Target, an antitoxin from Pseudomonadaceae: MTTAAKRSIKRSSSTPETPSFWSMAHELSKNTEYERLERIRAGFEPYWLLATKAAFGLTIPMIAGIANVSASTMERRLRSTDALDPVASERIDRLAQVAVLAEDVFEQRDAASRWMATPNDSLGGNTPLSLCETELGARQIRRVLHAIEWGGVV
Starting binder, a minibinder of 86 residues: SISIKELLSSDELVDIVDSVEADLGGKYTEDEYADELAEKIADELEEKGIDVDGKVLQFPPIYDDESKKYYPVRIYLKDEDEEDDQ

Computed backbone of the complex, before any changes:
């Protein structure tokens, strides 16, 4: 029997652990292109930004820049449950797909994370992550990853 | 279960979170944040005529080491008797 005395509304104590960037990215990679487009149009949940930030050790300004939103816009979204706009969602989807490829190529998650987040002189001092904010940059990173897979330089 | 975004506007939720941070000040635990947030959400729902008796809020507060803030994501209002009990 529930208590009659009014207490603060309860929180569920059995909520599953918050999923990692990698678990969400792997789940996303199993979708068809049509399914990914539908999720992008509906808008990704804002937790994707925090998960990405944690996975690659990014600052708030860095992840906001990658998602093409201001830091204040990101902070507002994180205070609410409003979905990300389609531009930000598409960038996160693209970054997630590149990240999964990197994990496969390096065969080690930590190595993929470090490589993605590390400035690279052969990329003009850009990080692979930052290049994924455009489709052209992401294509470049995919080509680099395939070259590494076939014995190229990291 | 119902996502809280179906019941509260973005502006309302932001205002609630700002109020929680103001009331707690600069030092608080995850549980203190989550309990205060749940209470304020429940108060707002009742002001809108939404009955919260027999309901629970499901959300994990997410801590960010850089900003030193908790963020509420994936907030759901559920019946207590859903398959979330132990």
């Amino acid at each position: 029997m529930t208590t009659a005395a009014k207490r603060s509304i309860k929180r569920s104590s059995s909520t599953p652990e918050t999923p990692s960037f990698w678990s969400m990215a792997h789940e996303l990679s199993k979708n068809t292109e049509y399914e990914r487009l539908e999720r992008i149009r509906a808008g990704f949940e804002p937790y994707w930004l925090l998960a990405t930030k944690a996975a690659f050790g990014l600052t708030i300004p860095m992840i906001a820049g990658i998602a093409n939103v201001s830091a204040s816009t990101m902070e507002r979204r994180l205070r609410s449950t409003d979905a990300l706009d389609p531009v930000a969602s598409e960038r996160i989807d693209r970054l997630a797909q590149v990240a999964v490829l990197a994990e496969d190529v390096f065969e080690q998650r930590d190595a993929a994370s470090r490589w993605m987040a590390t400035p690279n002189d052969s990329l003009g001092g850009n990080t692979p992550l930052s290049l994924c904010e455009t489709e052209l940059g992401a294509r470049q990173i995919r080509r680099v990853l395939h070259a590494i897979e076939w014995g190229g330089v990291v | 279960s119902i996502s809280i975004k179906e019941l509260l506007s973005s502006d309302e939720l932001v205002d609630i979170v700002d109020s929680v941070e103001a009331d707690l000040g600069g030092k608080y635990t995850e549980d203190e944040y989550a309990d205060e947030l749940a209470e304020k959400i429940a108060d707002e729902l009742e002001e809108k005529g939404i009955d919260v008796d027999g309901k629970v809020l499901q959300f994990p507060p997410i801590y960010d080491d850089e900003s030193k803030k908790y963020y509420p994501v994936r907030i759901y209002l559920k019946d207590e008797d859903e398959e979330d009990d132990q």

The binder met the target on two connected surfaces. One was a flexible, strongly basic stretch near the target's start, running from Lys6 to Thr18 and including Arg7, Lys10 and Arg11. The other was a helical surface with hydrophobic residues (Leu50, Ile60, Leu78), positive ones (Lys53, Arg76, Arg79) and a few acids (Glu45, Glu75).

In the starting design, the binder's Asp31 and Asp35 formed salt bridges with target Arg11, while its Leu57 packed on target Ile9 and paired backbone to backbone with Lys10 and Ser12. On the helical side, binder Asp11 and Asp18 faced Arg76 and Arg79, Asp64 and Glu66 faced Lys53, and Arg74 faced Glu45.

Structures and binding outcomes alike were computed by a model that judged each predicted interface; none was measured, so whether any of these proteins really binds is unknown. Each mutant below was built on the incumbent, the best design up to that point, and compared with it.

## Mutant 1: D35N and F59G

This mutant was predicted to bind far worse, and the starting design remained the incumbent. In the binder's second helix, Asp35 had formed a salt bridge with target Arg11. Phe59, in a loop, had packed on the same arginine. The model could not place the mutant with confidence, so its new contacts are unknown. A likely reason is that neutral Asn cannot replace a salt bridge and Gly has no side chain to pack, but the two effects were not separated.

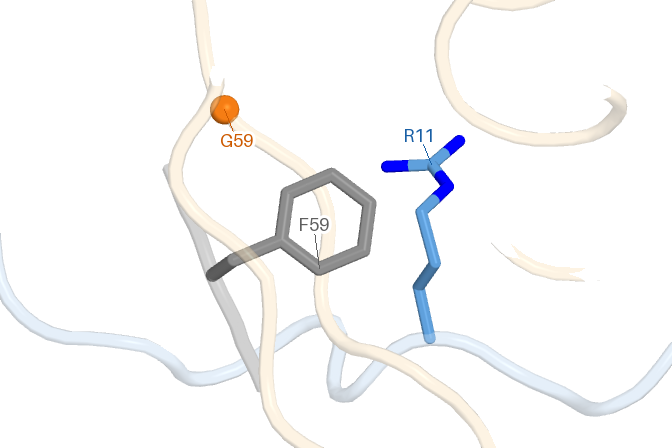
Close-up of F59G, laid onto the earlier design's pose, with the old side chain in gray, the new one in orange and target Arg11 in blue. These views use one predicted model apiece and draw its polar contacts as dashes; the discussion ignores those that don't recur across predictions.

## Mutant 2: V14L and A42R

The calculation strongly disfavored this pair, and neither mutation was kept. Val14, on the binder's first helix, had packed on target Arg76 and Arg79; Ala42, on the second helix, had packed on target Ile9. No trustworthy arrangement came out for the mutant. One plausible factor is A42R, which put a long, positive side chain beside a target segment already rich in Lys and Arg. The part played by V14L is unclear.

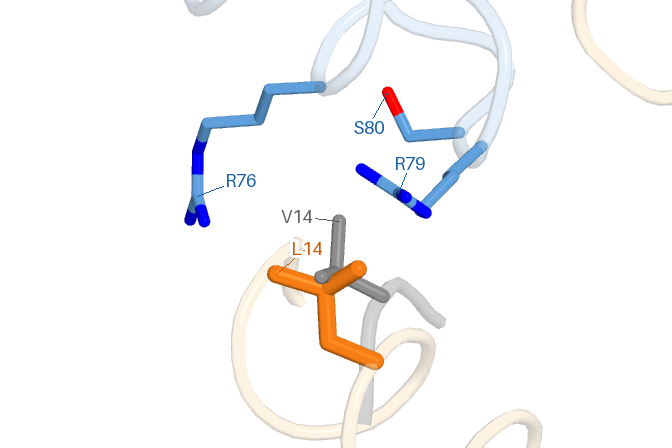
Close-up of V14L, laid onto the earlier design's pose, with target Arg76, Arg79 and Ser80.

## Mutant 3: F59Q and D84E

Predicted binding was far worse here, and the incumbent stood. Phe59 had packed on target Arg11, whereas Asp84, in the binder's tail, had no lasting contact with the target. The mutant's pose was too uncertain to read. D84E kept the negative charge at a position away from the interface, so F59Q is the likelier cause, perhaps because Gln is polar and has no aromatic ring. That remains an inference, since the mutations were tested together.

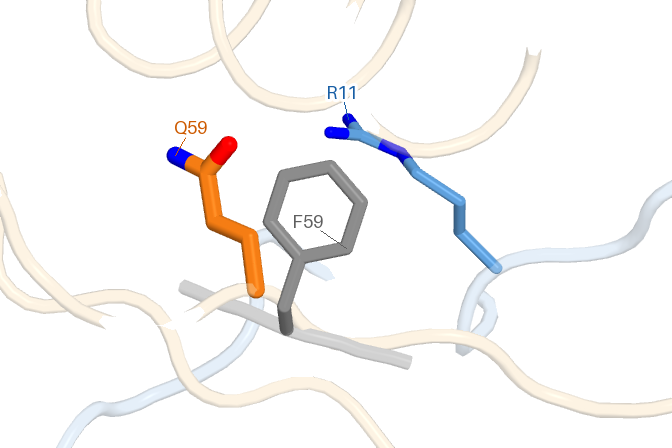
Close-up of F59Q, with target Arg11.

## Mutant 4: K55E and R74F

This mutant, too, was predicted to bind far worse than the incumbent, which was retained. Lys55, on the binder's first strand, had only brushed target Ile9. Arg74, in a loop, had done more, packing on target Glu45 and forming a salt bridge with it. The model gave no reliable view of the replacements. Phe carries no charge to pair with Glu45, which may explain much of the loss, though K55E could have contributed.

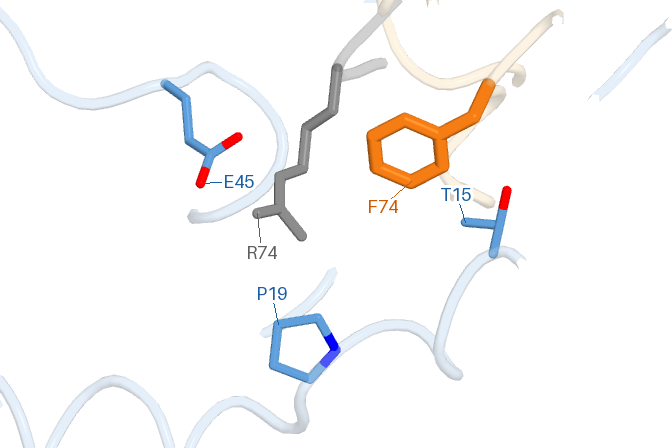
Close-up of R74F, laid onto the earlier design's pose, with target Thr15, Pro19 and Glu45.

## Mutant 5: L57I and P61I

The calculation favored this mutant by a large margin, and it became the incumbent. On the first strand, Ile57 kept what Leu57 had: packing on target Ile9 and backbone pairing with Lys10 and Ser12. The clearer change was on the second strand, where Pro61 had made no steady contact and Ile61 formed a backbone hydrogen bond to target Thr18. Pro has no backbone N–H, so its removal may have opened up this bond.

Elsewhere, the side chain of binder Lys5 gained a hydrogen bond to the backbone of target Ser80 and a salt bridge with Asp82, and Val14 now also packed on Ser80. The two mutations were not tested apart.

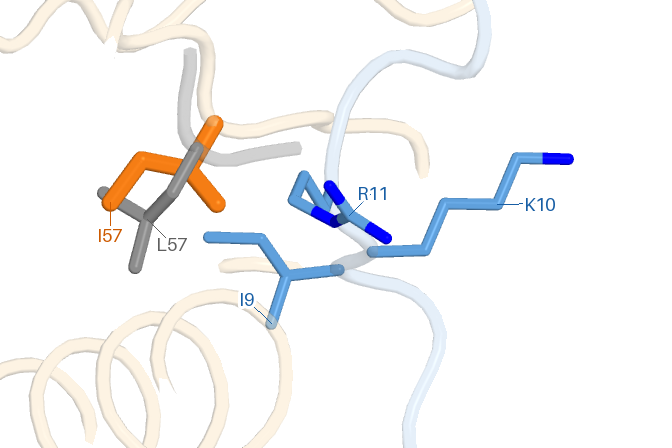
Close-up of L57I, with target Ile9, Lys10 and Arg11.

## Mutant 6: D18E and E46A

This mutant was predicted to bind better and became the new incumbent. On the first helix, Asp18 had formed a salt bridge with target Arg79; Glu18 kept it and also packed on that arginine. Glu is one carbon longer than Asp with the same charge, which probably accounts for the added contact, if not necessarily for the better prediction. On the second helix, Glu46 had lightly touched target Arg7, and Ala46 touched nothing steadily. Binder Ala38 now packed on Arg11 and Val56 on Ser12, so the credit cannot be assigned to one mutation.

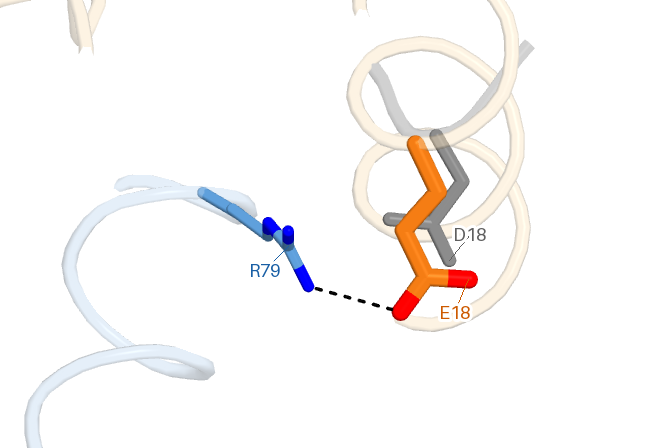
Close-up of D18E, with target Arg79.

## Mutant 7: Q58S and E66F

Predicted binding fell far below the incumbent's, and both mutations were dropped. Gln58, on the first strand, had packed on target Ser12, Thr15 and Pro16, with its side chain hydrogen-bonded to the backbone of Ser14; Ser58 only grazed Ser12. Glu66, in a loop, had packed on Lys53, Thr59 and Ile60, formed a salt bridge with Lys53 and bonded through its side chain to the backbone of Ile60. Phe66 kept just a faint contact with Lys53.

A short Ser and an uncharged Phe probably could not replace those polar contacts. The calculation does not say which loss mattered more.

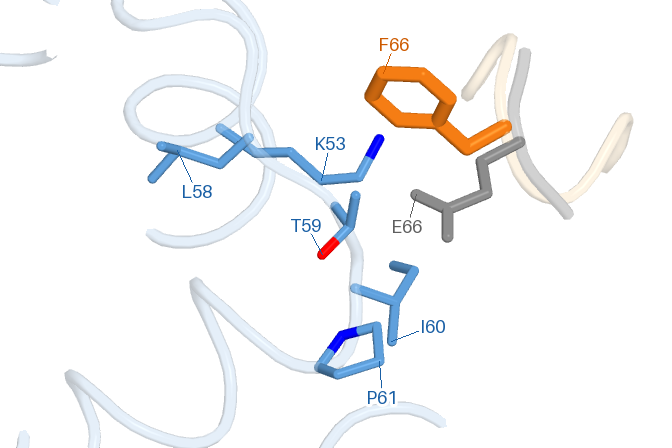
Close-up of E66F, with target Lys53, Leu58, Thr59, Ile60 and Pro61.

## Mutant 8: E21W and D51S

The calculation disfavored this mutant heavily, leaving the incumbent in place. Glu21, on the first helix, had formed a salt bridge with target Arg79, although it also sat near the like-charged Glu75. Asp51, in a loop, had no steady target contact. Where the new side chains would sit could not be predicted with confidence. Trp is bulky and uncharged, so it could not keep the salt bridge; that may be the main problem, but D51S was not ruled out.

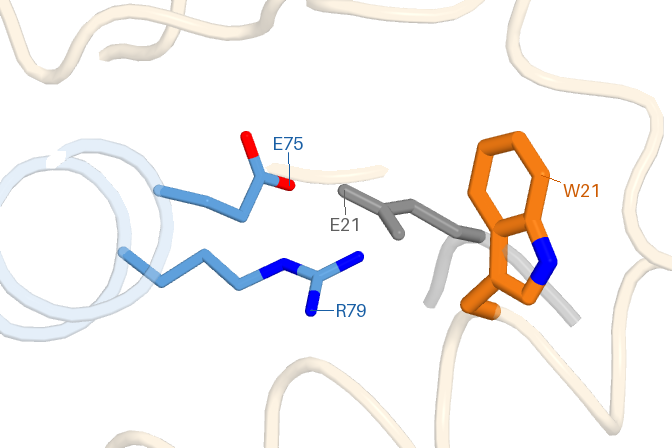
Close-up of E21W, laid onto the earlier design's pose, with target Glu75 and Arg79.

## Mutant 9: E18G and E83N

This mutant was predicted to bind about as well as the incumbent, which was kept. Glu18 had packed on and paired with target Arg79, while Gly18 hardly reached it. Glu83, near the binder's end, had hydrogen-bonded to Ser12 and Ser13, and Asn83 made no steady contact. Binder Gln58 and Pro60 also lost their packing on target Thr15. The contacts do not explain why so many losses cost so little; perhaps none of them was essential in this setting.

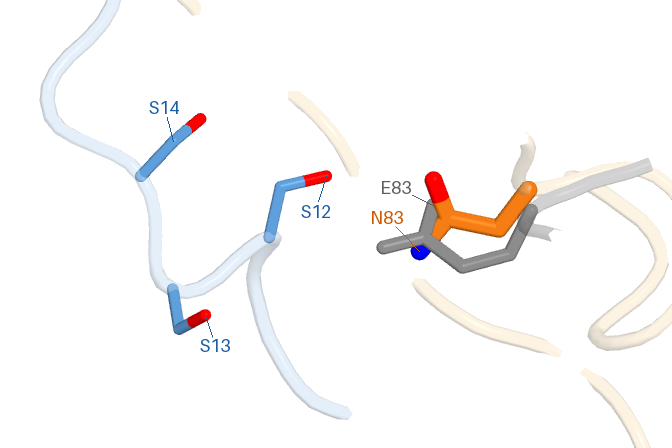
Close-up of E83N, with target Ser12, Ser13 and Ser14.

## Mutant 10: D51Y and R74L

Far worse binding was predicted for this mutant, so the incumbent was unchanged. Neither Asp51 nor Tyr51 made a steady target contact. Arg74 had held a salt bridge with target Glu45, but Leu74 only skimmed Tyr47. The whole binder also shifted, and Lys5 lost its bonds to Ser80 and Asp82. As with Phe at this position, Leu has no charge to offer Glu45, which is a likely part of the reason. D51Y may still have helped cause the shift.

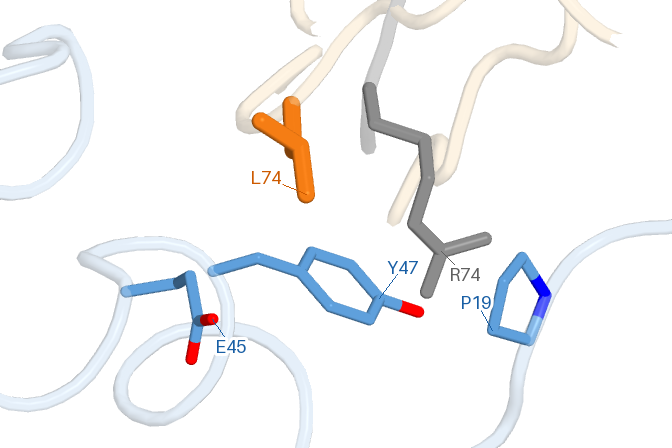
Close-up of R74L, with target Pro19, Glu45 and Tyr47.

## Mutant 11: E18W and D64T

This combination was strongly disfavored by the calculation and was not carried forward. Glu18 had packed on and paired with target Arg79; Asp64, on the second strand, had packed on Leu50 and formed a salt bridge with Lys53. No dependable pose was found for the mutant. Losing the charge at position 18 is a weak explanation, because Gly had been tolerated there. The bulk of Trp, or the loss of Asp64's charge opposite Lys53, is more plausible.

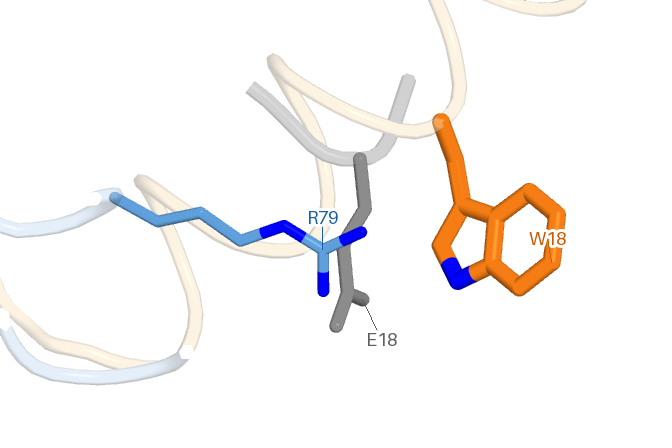
Close-up of E18W, laid onto the earlier design's pose, with target Arg79.

## Mutant 12: V56D and I57L

Predicted binding was essentially unchanged, and the incumbent was kept. Val56 had packed on target Lys10 and Ser12; Asp56 kept only Ser12. Leu57 still packed on Ile9 and paired through its backbone with Lys10 and Ser12, though it lost Ile57's contact with Arg11.

Around Arg11, the salt bridges from binder Asp31 and Asp35 disappeared, while Phe59 gained a backbone hydrogen bond to Arg11 and Ile61 packed on it. These gains may have offset the losses. Ile and Leu are similar in size and both hydrophobic, which fits the small effect.

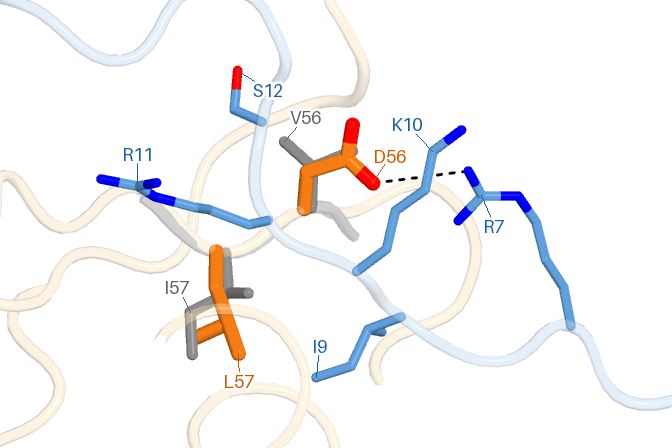
Close-up of V56D and I57L, with target Arg7, Ile9, Lys10, Arg11 and Ser12.

## Mutant 13: K55G and I57Q

The mutant was predicted to bind far worse, and the incumbent survived. Lys55 had made only slight contact with target Ile9 and Lys10. Ile57 had packed on Ile9 and Arg11 and paired backbone to backbone with Lys10 and Ser12. The new interface could not be resolved. Polar Gln is a poorer match than Ile or Leu for hydrophobic Ile9, a reasonable explanation, although K55G was never tested alone.

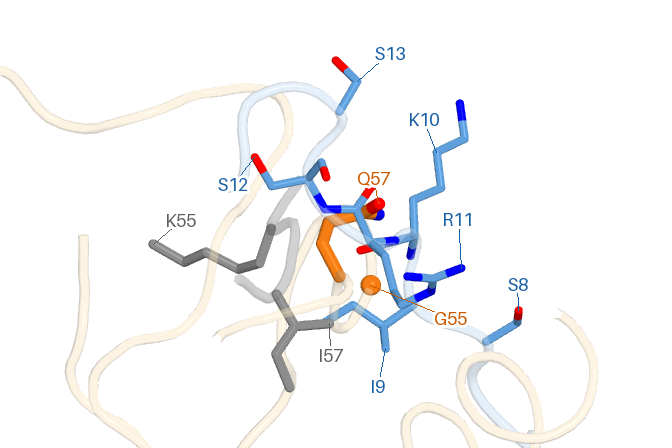
Close-up of K55G and I57Q, laid onto the earlier design's pose, with target Ser8, Ile9, Lys10, Arg11, Ser12 and Ser13.

## Mutant 14: I61T and K69P

Here again the calculation came out far worse, and the incumbent stayed. Ile61 had formed a backbone hydrogen bond to target Thr18. Lys69, on the third strand, had formed a salt bridge with Glu75 despite lying near the like-charged Arg79. The mutant's position on the target was left unsettled. Pro has no charge to pair with Glu75, which may have hurt, but I61T could share the blame.

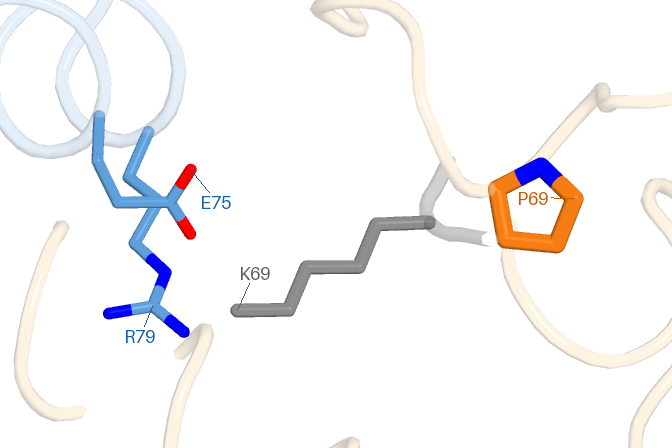
Close-up of K69P, laid onto the earlier design's pose, with target Glu75 and Arg79.

## Mutant 15: F59I and D85Y

This mutant was favored by the calculation over the incumbent and replaced it. Phe59 had packed on target Arg11; Ile59 gave that up for a light touch on Thr15. At position 85, in the tail, neither Asp nor Tyr made a steady target contact. The contacts therefore do not explain the better prediction. They do suggest that the aromatic packing on Arg11 was not required, since the hydrophobic Ile served without it.

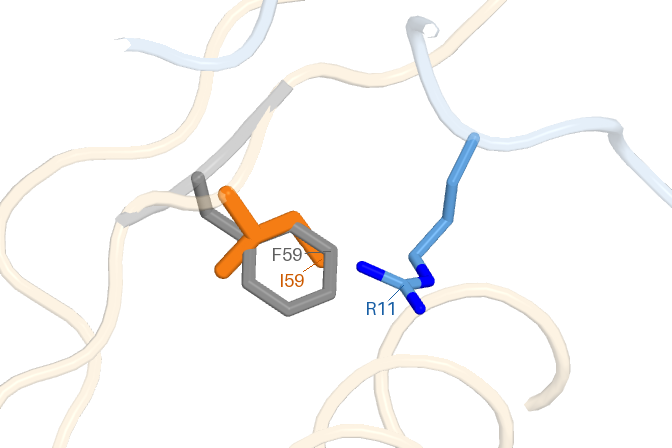
Close-up of F59I, with target Arg11.

## Mutant 16: I59N and K78S

Predicted binding was far worse, and both mutations were rejected. Ile59 had touched only target Thr15, and lightly. Lys78, on the fourth strand, had hydrogen-bonded to Ser14. The model offered no firm placement for Asn59 or Ser78. Ser is much shorter than Lys and may not reach Ser14, but polar Asn at position 59 is an equally open suspect.

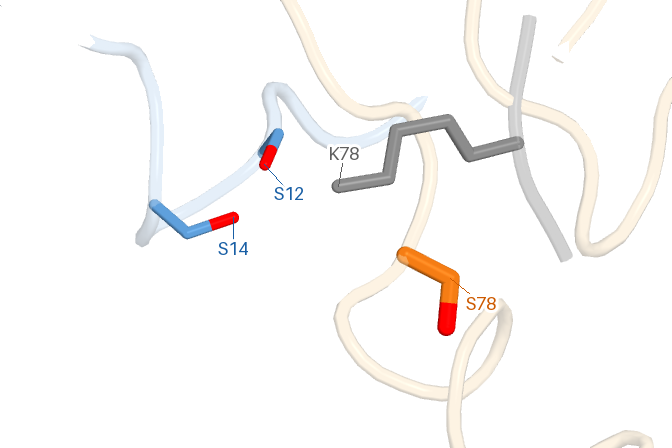
Close-up of K78S, laid onto the earlier design's pose, with target Ser12 and Ser14.

## Mutant 17: E39F and L77A

This mutant was predicted to bind worse, though not drastically so, and the incumbent held. Glu39, on the second helix, had lightly touched target Lys6 and Arg7, and Phe39 packed on Arg7. Leu77, on the fourth strand, had brushed Ile9, and Ala77 lost that touch. Glu83 also lost its side-chain hydrogen bond to the backbone of Ser13. Replacing an acid with neutral Phe beside two basic residues may have been unfavorable despite the added packing.

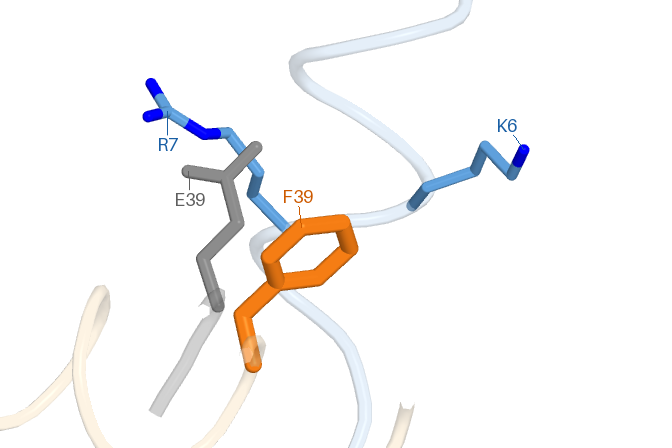
Close-up of E39F, with target Lys6 and Arg7.

## The best design and what the target wants

The best design was the mutant carrying F59I and D85Y on top of L57I, P61I, D18E and E46A. It was predicted to bind far better than the starting design.

Final binder: SISIKELLSSDELVDIVESVEADLGGKYTEDEYADELAEKIADELAEKGIDVDGKVIQIPIIYDDESKKYYPVRIYLKDEDEEDYQ

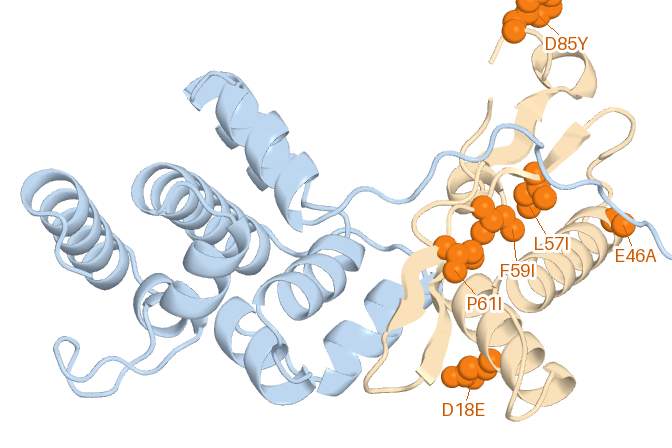
The whole final complex, with the target in pale blue, the binder in pale orange and the side chains that differ from the start as orange spheres.

The predictions favored a binder that matched the target's charges and kept a hydrophobic strand against its basic segment. At position 57, Ile and Leu both served against target Ile9, while Gln appeared only in a far worse mutant. At position 59, Ile was in the best design, whereas Gly, Gln and Asn each came with a large loss, always alongside a second mutation. At position 61, Ile in place of Pro accompanied the largest gain and a backbone bond to Thr18.

On the helical surface, the predictions favored keeping Arg74 opposite Glu45: both uncharged replacements, Phe and Leu, were far worse. Less certainly, they favored acids at 64 and 66 opposite Lys53, Glu21 opposite Arg79 and Lys69 opposite Glu75, since each was lost only in combination with another change. Acids at 31 and 35 suited Arg11, yet one mutant lost both of those salt bridges at no predicted cost.

Some positions were more forgiving. Glu18 and Glu83 could be replaced together by Gly and Asn with little predicted change, though Trp at 18 appeared in a far worse mutant. The main things to avoid, on these predictions, are uncharged residues where Arg74 meets Glu45, polar residues at 57 and 59, and, more tentatively, added positive charge near the basic segment and bulky Trp on the first helix.